Researcher: The target is a DUF1499 domain-containing protein from Synechococcales, and the binder is a 113-residue nanobody.

Target sequence: MLLALVFTAPGAARASLLHLEGAPPPDLGLHQEHISPCPSPAHCAREDWSVTNPAAALEKLLPAVLALEGIEIVETGSGYIHATATSRIFGFVDDLELHAAAADGVIEARSLSRVGDSDLGVNGRRLATLRRALEAA

Starting nanobody: DVQLVESGGGLVQPGGSLRLSCAASESISSVPLMAWYRQGPGEQRELVAVILNDGFKVYADSVKGRFTISRDNAKNMVYLLMSNLRPEDTAVYYCNRGNRDPWGQGTQVTVSS

Co-folded model of the target and the binder:
């Protein structure tokens, strides 16, 4: 029985060698104008970056997001970006979310792996890369 | 897979203008992002401009104020209007869905006197 949901993994734009994509997290998107907290620290990273102008900061970050390995933009709008990052060999999919929270003066950022007990630090490193790109300007 | 065909490149003098076109083989009306990249001689491919499905636009610093990206979803087209061209803008220009396969063959822009 079950696992019919396994067949609906639309985020896999390319074939991977191992097909370990997983299902999209149910908490993606803005909830009460905020990105969701990490469901578990083991395979998720979440940071708030203080900025003077969140909309401008998000604009600055987009080129850096597009330079990340395996990135595909899935959704944009209202100062929010959702992208998937897919590893080439294993097909692991991480969900990256960025939100320009203008009322709070921050960029909210979350990077969350769809499968696995541990992300081996990948999600934290992805956010650090983006934070550095923001600070380098 | 969506096929993308770039056109409109050519030889132009410094200070000149060109409009690049990108024809998509499938509807782009629901595609969240379209972008232009360029690759100069001996260089890595670099992002030039981005347009999101809500009309939000991002430009590389080197082209801000000179280039304009647009999309026409009814015609399945993306455009790059390039003004006040400089020799540094010489490159093969590519249209893409945000650094993902497949890539088109690109269109050559050469800015020279």
């Amino acid at each position: 029985m079950l696992l019919a949901l396994v067949f609906t993994a639309p985020g896999a734009a390319r074939a991977s060698l191992l097909h370990l994509e997983g299902a999209p997290p149910p908490d993606l998107g803005l909830h009460q104008e905020h990105i969701s907290p990490c469901p578990s620290p083991a395979h998720c990273a979440r940071e708030d970056w203080s900025v003077t102008n969140p909309a401008a900061a998000l604009e600055k970050l987009l080129p850096a997001v597009l330079a990340l390995e395996g990135i595909e933009i899935v959704e944009t709008g209202s100062g929010y970006i959702h992208a998937t990052a897919t590893s080439r060999i294993f097909g692991f999919v991480d969900d990256l979310e960025l939100h320009a929270a203008a009322a709070d003066g921050v960029i909210e950022a979350r990077s969350l792996s769809r499968v696995g007990d541990s992300d081996l630090g990948v999600n934290g490193r992805r956010l650090a890369t983006l934070r550095r790109a923001l600070e380098a300007a | 897979d969506v096929q993308l065909v770039e056109s409109g490149g050519g030889l132009v003098q410094p200070g000149g203008s060109l409009r690049l076109s990108c024809a998509a083989s499938e509807s782009i009306s629901s595609v969240p992002l379209m972008a232009w990249y360029r690759q100069g001689p001996g260089e890595q491919r670099e992002l030039v401009a981005v347009i999101l499905n809500d009309g939000f636009k991002v430009y590389a610093d080197s082209v801000k104020g000179r280039f304009t990206i647009s999309r026409d979803n009814a015609k399945n087209m993306v455009y790059l209007l390039m003004s006040n061209l400089r020799p540094e803008d010489t490159a093969v220009y590519y249209c893409n869905r945000g650094n993902r396969d497949p890539w088109g063959q690109g269109t050559q822009v050469t800015v020279s006197s």

What site does the nanobody face?

Modeller: It sits against a helix carrying the target's Glu59, Leu62, Pro63 and Leu66, and a strand carrying Glu72, Ile73, Val74 and Thr76. This is a largely hydrophobic patch with acidic residues alongside. Numbering is sequential along each chain and follows no antibody scheme.

All structures and effects on binding here are computed, not measured, with each outcome reflecting how a structure prediction model rates the interface. Each trial mutates the parent, meaning the best design so far.

Researcher: What does G98L, in CDR3, do?

Modeller: It is expected to hurt. Gly98 only grazes the target's Leu66 and Ile71, and with leucine the model cannot place the nanobody confidently. Although those neighbours are hydrophobic, there may be too little room for leucine, or the loop may need glycine's flexibility. Gly98 stays.

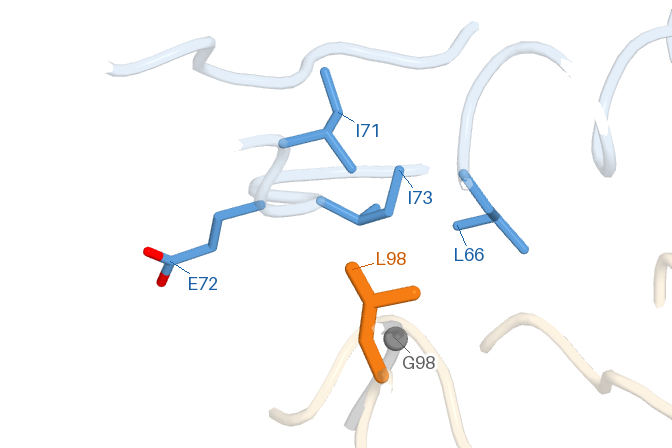
G98L is shown with the old residue in gray, the new side chain in orange, and target Leu66, Ile71, Glu72 and Ile73 in blue. These views use one predicted model apiece and draw its polar contacts as dashes; the discussion ignores those that don't recur across predictions.

Researcher: How about R100G, further along that loop?

Modeller: Predicted binding is weaker. Arg100 lies against the target's Glu72 and forms a salt bridge with it, while the glycine variant has no reliable binding geometry. Removing the positive side chain and loosening the backbone could both contribute. The parent keeps arginine.

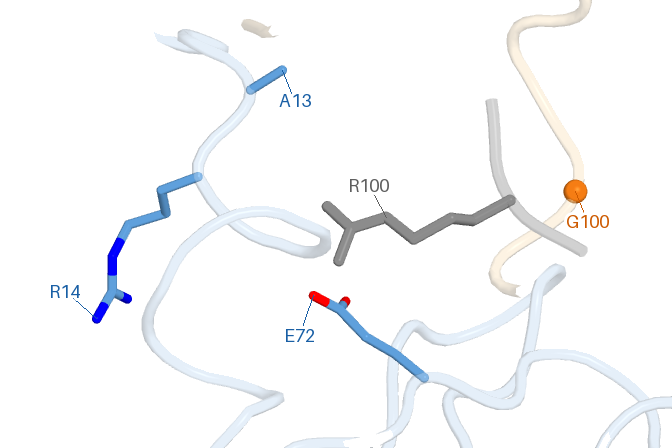
R100G is shown with target Ala13, Arg14 and Glu72.

Researcher: D101K reverses the charge next door. What happens?

Modeller: Predicted affinity is about the same. Neither aspartate nor lysine makes a lasting contact with the target here, which probably explains why the reversal matters so little. The mutation is not carried forward.

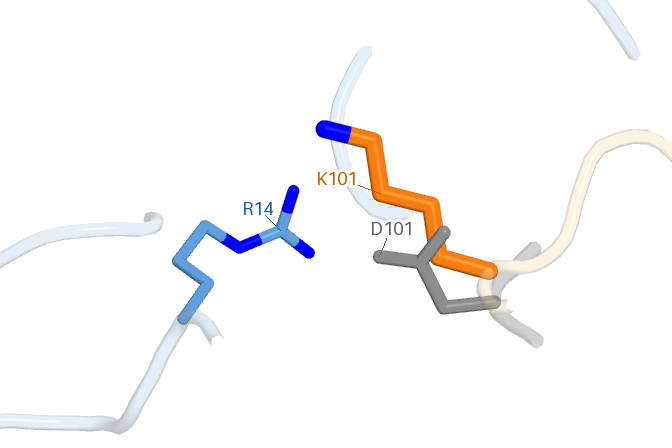
D101K appears with target Arg14.

Researcher: And V58I, in CDR2?

Modeller: By the score it is level with the parent, so valine stays. Val58 rests against the target's Glu59, Leu62 and Pro63, whereas isoleucine, one carbon larger, keeps only Leu62. The binder's Val50 also loses target Leu62, and its Leu52 loses target Thr76. Those losses do not explain the even result.

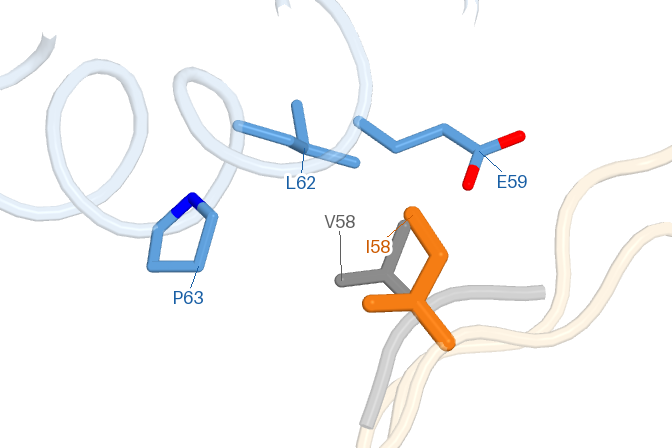
V58I is drawn with target Glu59, Leu62 and Pro63.

Researcher: What comes of putting an aromatic ring in CDR3 with D101Y?

Modeller: It is predicted to destabilize the complex and is dropped. Asp101 has no consistent partner on the target, yet tyrosine leaves the nanobody's placement uncertain. No lost contact of the aspartate accounts for this. Since lysine is tolerated, the bulky ring may be disturbing the loop.

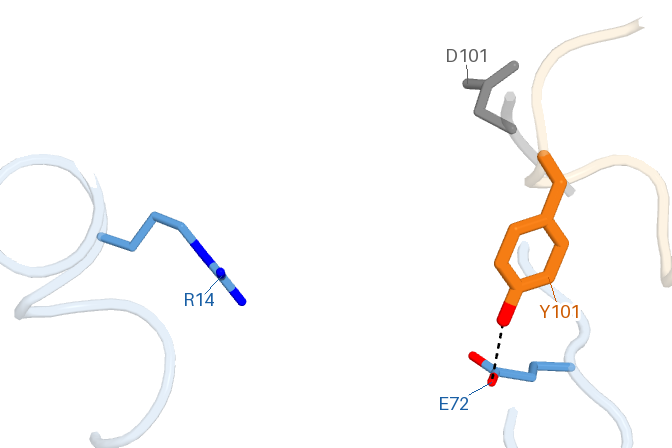
D101Y is shown with target Arg14 and Glu72.

Researcher: How does L52T, in CDR2, fare?

Modeller: Predicted binding is stronger, and this design becomes the parent. Leu52 presses against the target's Thr76, while threonine only brushes Thr76 and Leu62. Added contact is therefore an unlikely explanation. A shorter, more polar side chain may sit more comfortably here and let its neighbours settle.

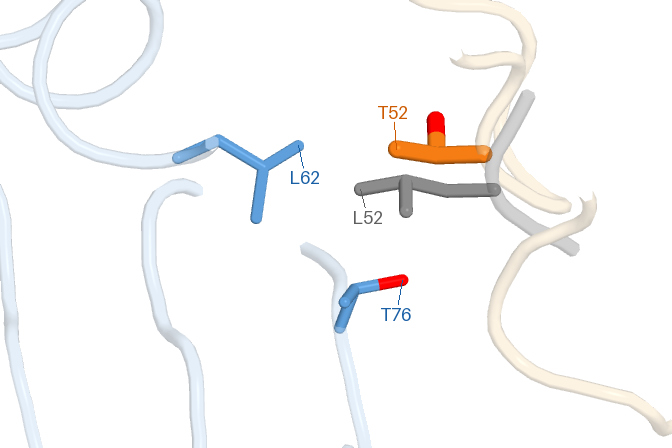
L52T appears with target Leu62 and Thr76.

Researcher: With Thr52 in place, what does D101R do in CDR3?

Modeller: It leaves predicted binding essentially unchanged, so aspartate remains. Arginine, like the aspartate it replaces, finds no regular partner on the target. Together with the lysine trial, this suggests that charge at this position counts for little.

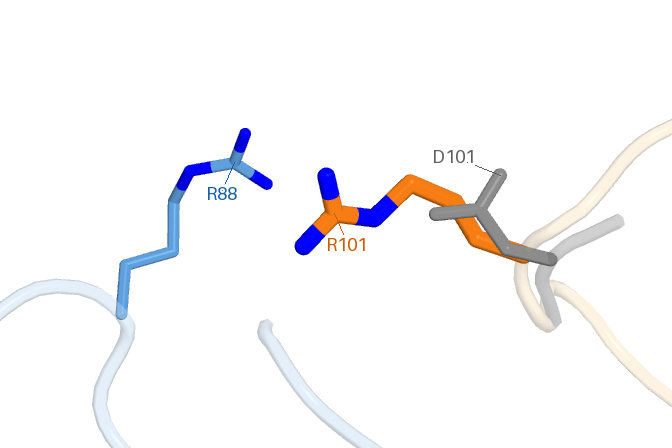
D101R is drawn with target Arg88.

Researcher: What about F56K, which puts a positive charge in CDR2?

Modeller: Predicted affinity is far lower, and Phe56 stays. Its ring lies against the target's Glu59. Lysine might seem a natural partner for that acid, but the model finds no convincing arrangement of the complex. Perhaps this spot needs a surface that rests against the glutamate, which a flexible, strongly hydrated lysine supplies poorly. Nearby opposite charges do not guarantee a salt bridge.

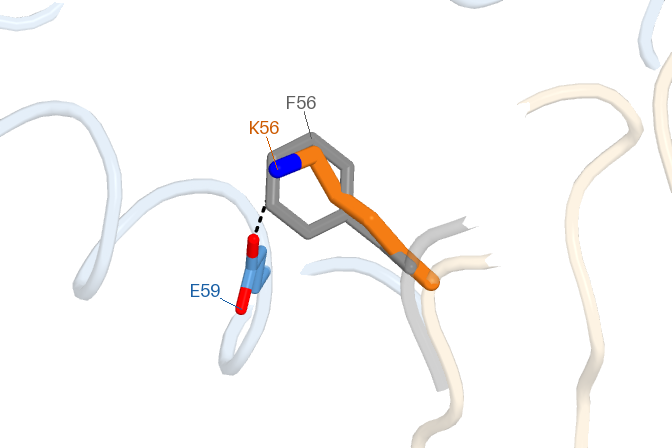
F56K is shown with target Glu59.

Researcher: And N53Y, in the same loop?

Modeller: That design is inferior by the score and is set aside. In this parent Asn53 only skims the target's Thr76, and tyrosine does no more. Over in CDR3, the binder's Asn99 loses its hydrogen bond to the backbone of target Leu66. The larger ring may shift the nanobody without adding useful packing.

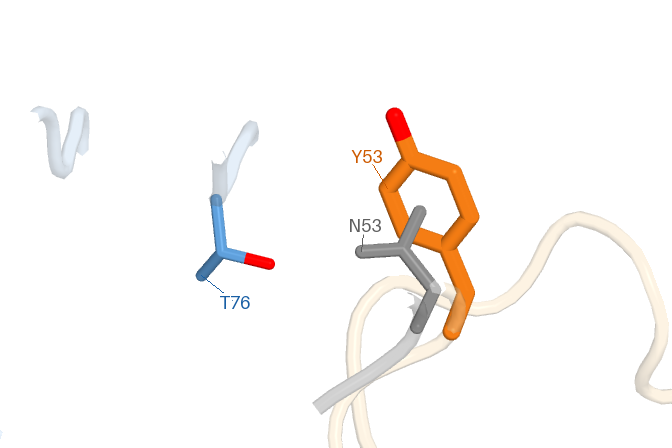
N53Y appears with target Thr76.

Researcher: Turning to CDR1, what is the effect of L33Y?

Modeller: It is expected to hurt badly. Leu33 nestles against the target's Leu66 and Ile73, spanning helix and strand, and with tyrosine no dependable pose emerges. A plausible reading is that this hydrophobic space cannot accommodate a long, rigid ring with a polar tip. The parent is unchanged.

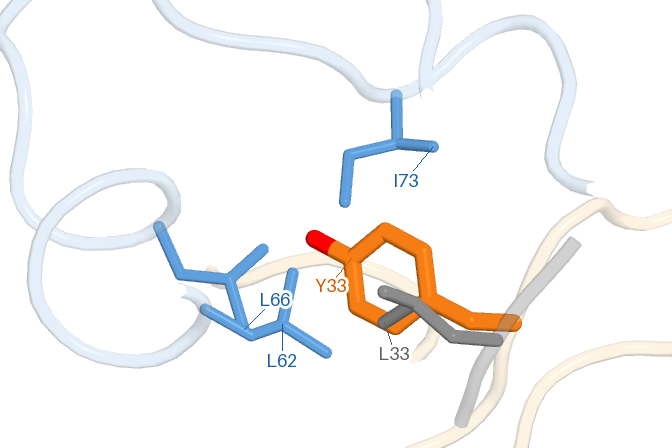
L33Y is drawn with target Leu62, Leu66 and Ile73.

Researcher: How does N99Y, in CDR3, compare with the parent?

Modeller: Predicted binding is much weaker, so Asn99 is retained. Its amide hydrogen-bonds to the backbone of target Leu66, whereas the tyrosine variant cannot be positioned with confidence. A small amide suits a close approach to the target's main chain, and tyrosine probably both crowds that approach and alters the bonding geometry.

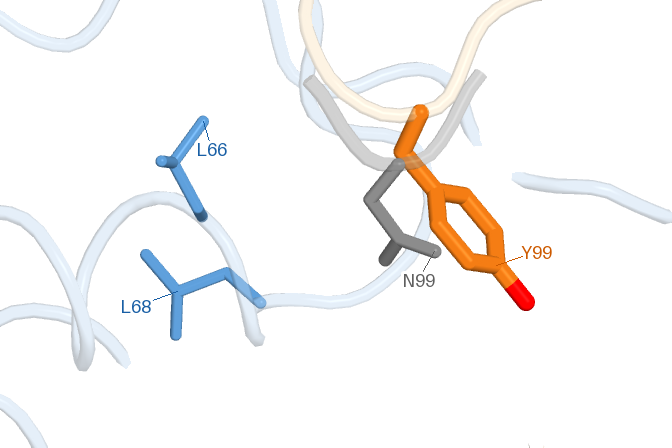
N99Y is shown with target Leu66 and Leu68.

Researcher: What happens with P32L, in CDR1?

Modeller: It is predicted to destabilize the complex greatly. Pro32 sits against the target's Ile73 and Val74 and has a backbone hydrogen bond with Thr76. With leucine, the binding mode becomes uncertain. Both residues are nonpolar, so proline's compact shape and its restraint on the loop are likely what matter. Proline stays.

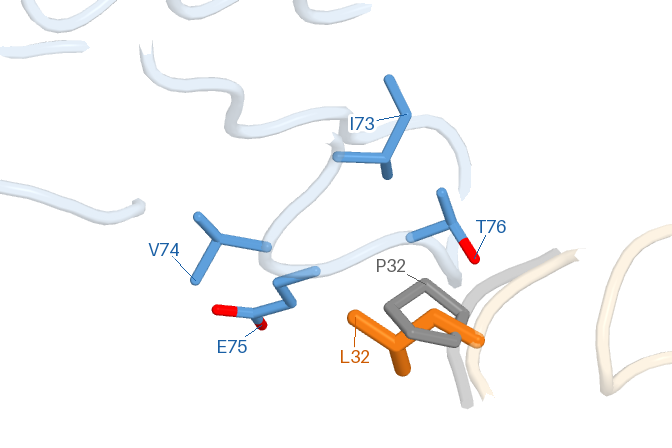
P32L appears with target Ile73, Val74, Glu75 and Thr76.

Researcher: And L33A, beside it?

Modeller: Predicted affinity is higher, so L33A joins L52T in the parent. Alanine keeps the contact with target Ile73 but gives up Leu66. Other binder residues take up that leucine: framework Tyr37 hydrogen-bonds to its backbone, while framework Leu47 and CDR2's Val50 close against it.

Meanwhile, the binder's Asn99 loses its bond to target Leu66, and Arg100 loses its packing against target Glu72 while keeping the salt bridge. The smaller side chain seems to let the nanobody reseat itself, which would also fit tyrosine being too large here.

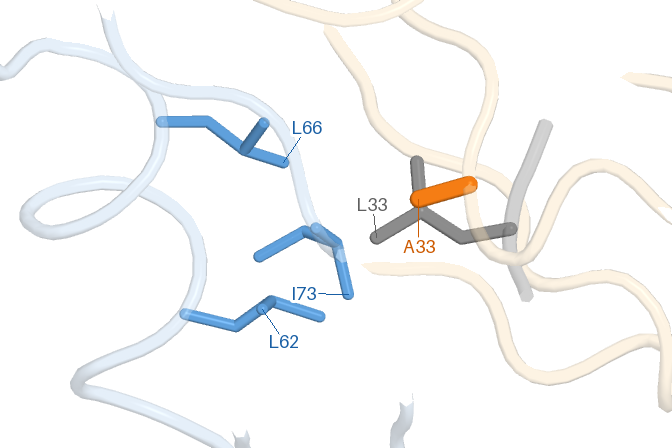
L33A is drawn with target Leu62, Leu66 and Ile73.

Researcher: What does R100Y do in this parent's CDR3?

Modeller: It is expected to hurt, and arginine is kept. Arg100 now lies against the target's Gly70 and Thr86, hydrogen-bonds to Thr86 and forms its salt bridge with Glu72. Tyrosine covers Gly70, Ile71 and Glu72 and hydrogen-bonds to Glu72. That neutral contact apparently fails to make up for the lost charge pair and the hold on Thr86.

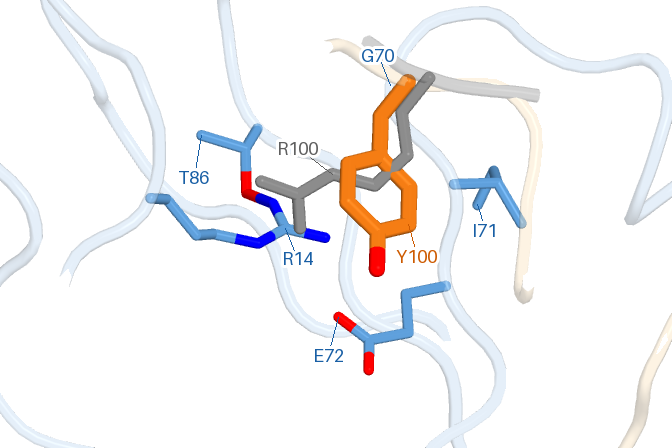
R100Y is shown with target Gly70, Ile71, Glu72 and Thr86.

Researcher: How does V58I, in CDR2, fare with Ala33 and Thr52 present?

Modeller: Here predicted binding is weaker, so valine remains. Val58 contacts target Pro63, and isoleucine adds Leu62 while the binder's Val50 loses it. Val50 loses the same contact in the earlier, neutral V58I trial, so that alone is no explanation. The reseated interface may have less room for the extra carbon.

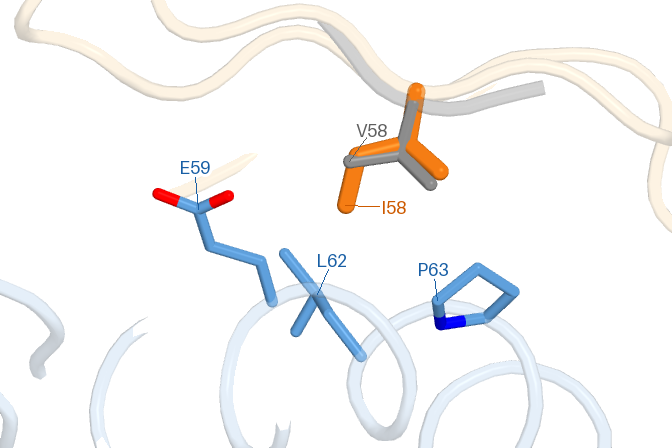
V58I appears with target Glu59, Leu62 and Pro63.

Researcher: What about F56T, also in CDR2?

Modeller: It is expected to help, and the parent becomes L33A+L52T+F56T. Threonine rests against target Glu59 as phenylalanine does, while the binder's Val50 loses contact with target Leu62. These contacts do not explain the gain. Given the lysine result, a compact, uncharged polar residue may be a better neighbour for the glutamate than either a ring or a long charged chain.

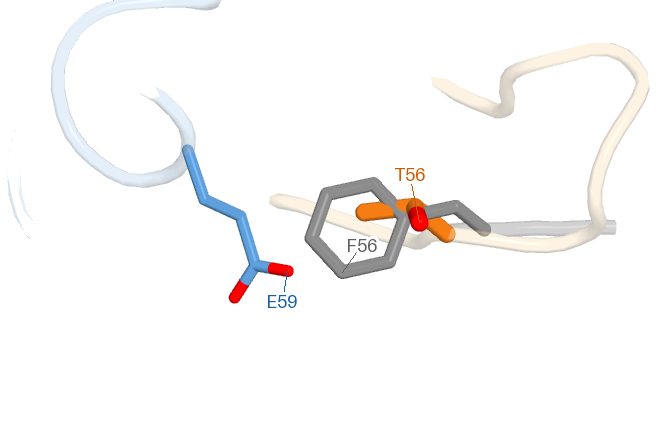
F56T is drawn with target Glu59.

Researcher: What is the effect of R97I, at the start of CDR3?

Modeller: Predicted affinity is much lower, and Arg97 stays. Arginine forms a salt bridge with the target's Glu72, whereas isoleucine can only lean against it. A nonpolar group probably leaves that carboxylate poorly compensated. The binder's Thr52 gains packing against target Thr76, evidently too little to offset the change.

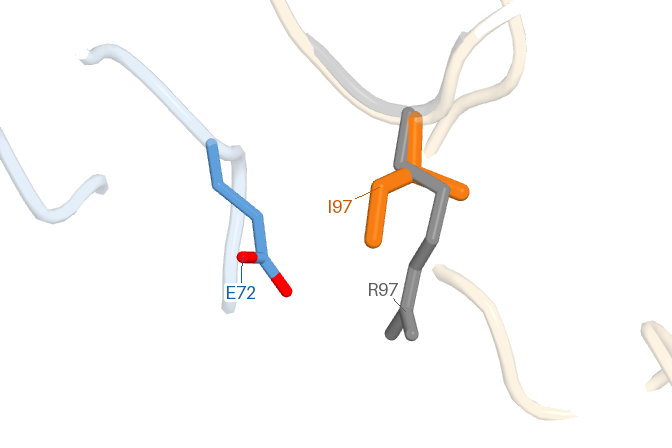
R97I is shown with target Glu72.

Researcher: And D101E, which lengthens the acid in CDR3?

Modeller: The score hardly distinguishes it from the parent, so aspartate is kept. In this parent Asp101 forms a salt bridge with target Arg88, while glutamate has no persistent contact. That bridge seems to contribute little, unlike those to Glu72.

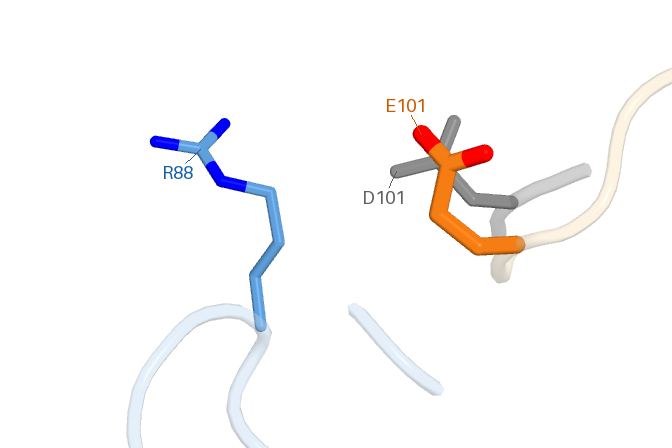
D101E appears with target Arg88.

Researcher: Which design is best overall?

Modeller: It is L33A+L52T+F56T, which is far superior to the starting nanobody by the score and has a confidently predicted interface.

Its sequence: DVQLVESGGGLVQPGGSLRLSCAASESISSVPAMAWYRQGPGEQRELVAVITNDGTKVYADSVKGRFTISRDNAKNMVYLLMSNLRPEDTAVYYCNRGNRDPWGQGTQVTVSS

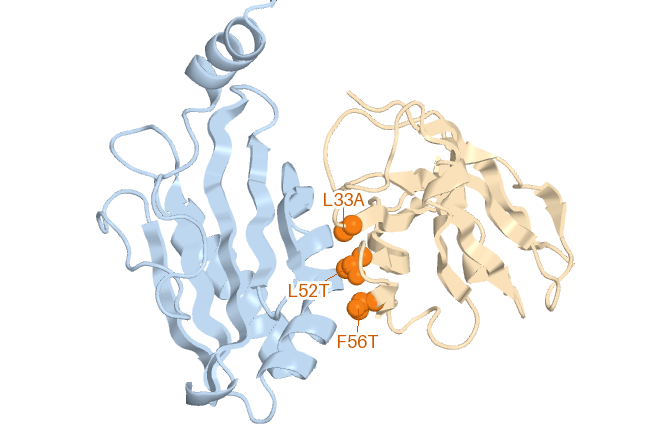
The whole final complex is shown with the target in pale blue, the binder in pale orange and the side chains of L33A+L52T+F56T as orange spheres.

Researcher: So what does this target want from a binder?

Modeller: The predictions favor compact side chains against its helix and strand. In CDR1, Pro32 covers target Ile73, Val74 and Glu75, and small Ala33 meets Ile73. The binder's hydrophobic Leu47, Val50 and Val58 together cover target Leu62, Pro63 and Leu66, with framework Tyr37 bonding to the Leu66 backbone. Threonine is preferred over the larger starting residues at binder positions 52 and 56.

In CDR3, they favor arginines at 97 and 100, both paired with target Glu72, and glycine at 98. They also favor the small amide of Asn99, which ends up hydrogen-bonded to the backbone of target Ala67 and Leu68 while its own backbone pairs with Gly70 and Ile71. Binder position 101 tolerates either charge.

They argue against added bulk at binder positions 32, 33, 98 and 99, tyrosine at 53 or 101, lysine at 56, isoleucine at 58 once Ala33 and Thr52 are present, and giving up either arginine that faces target Glu72.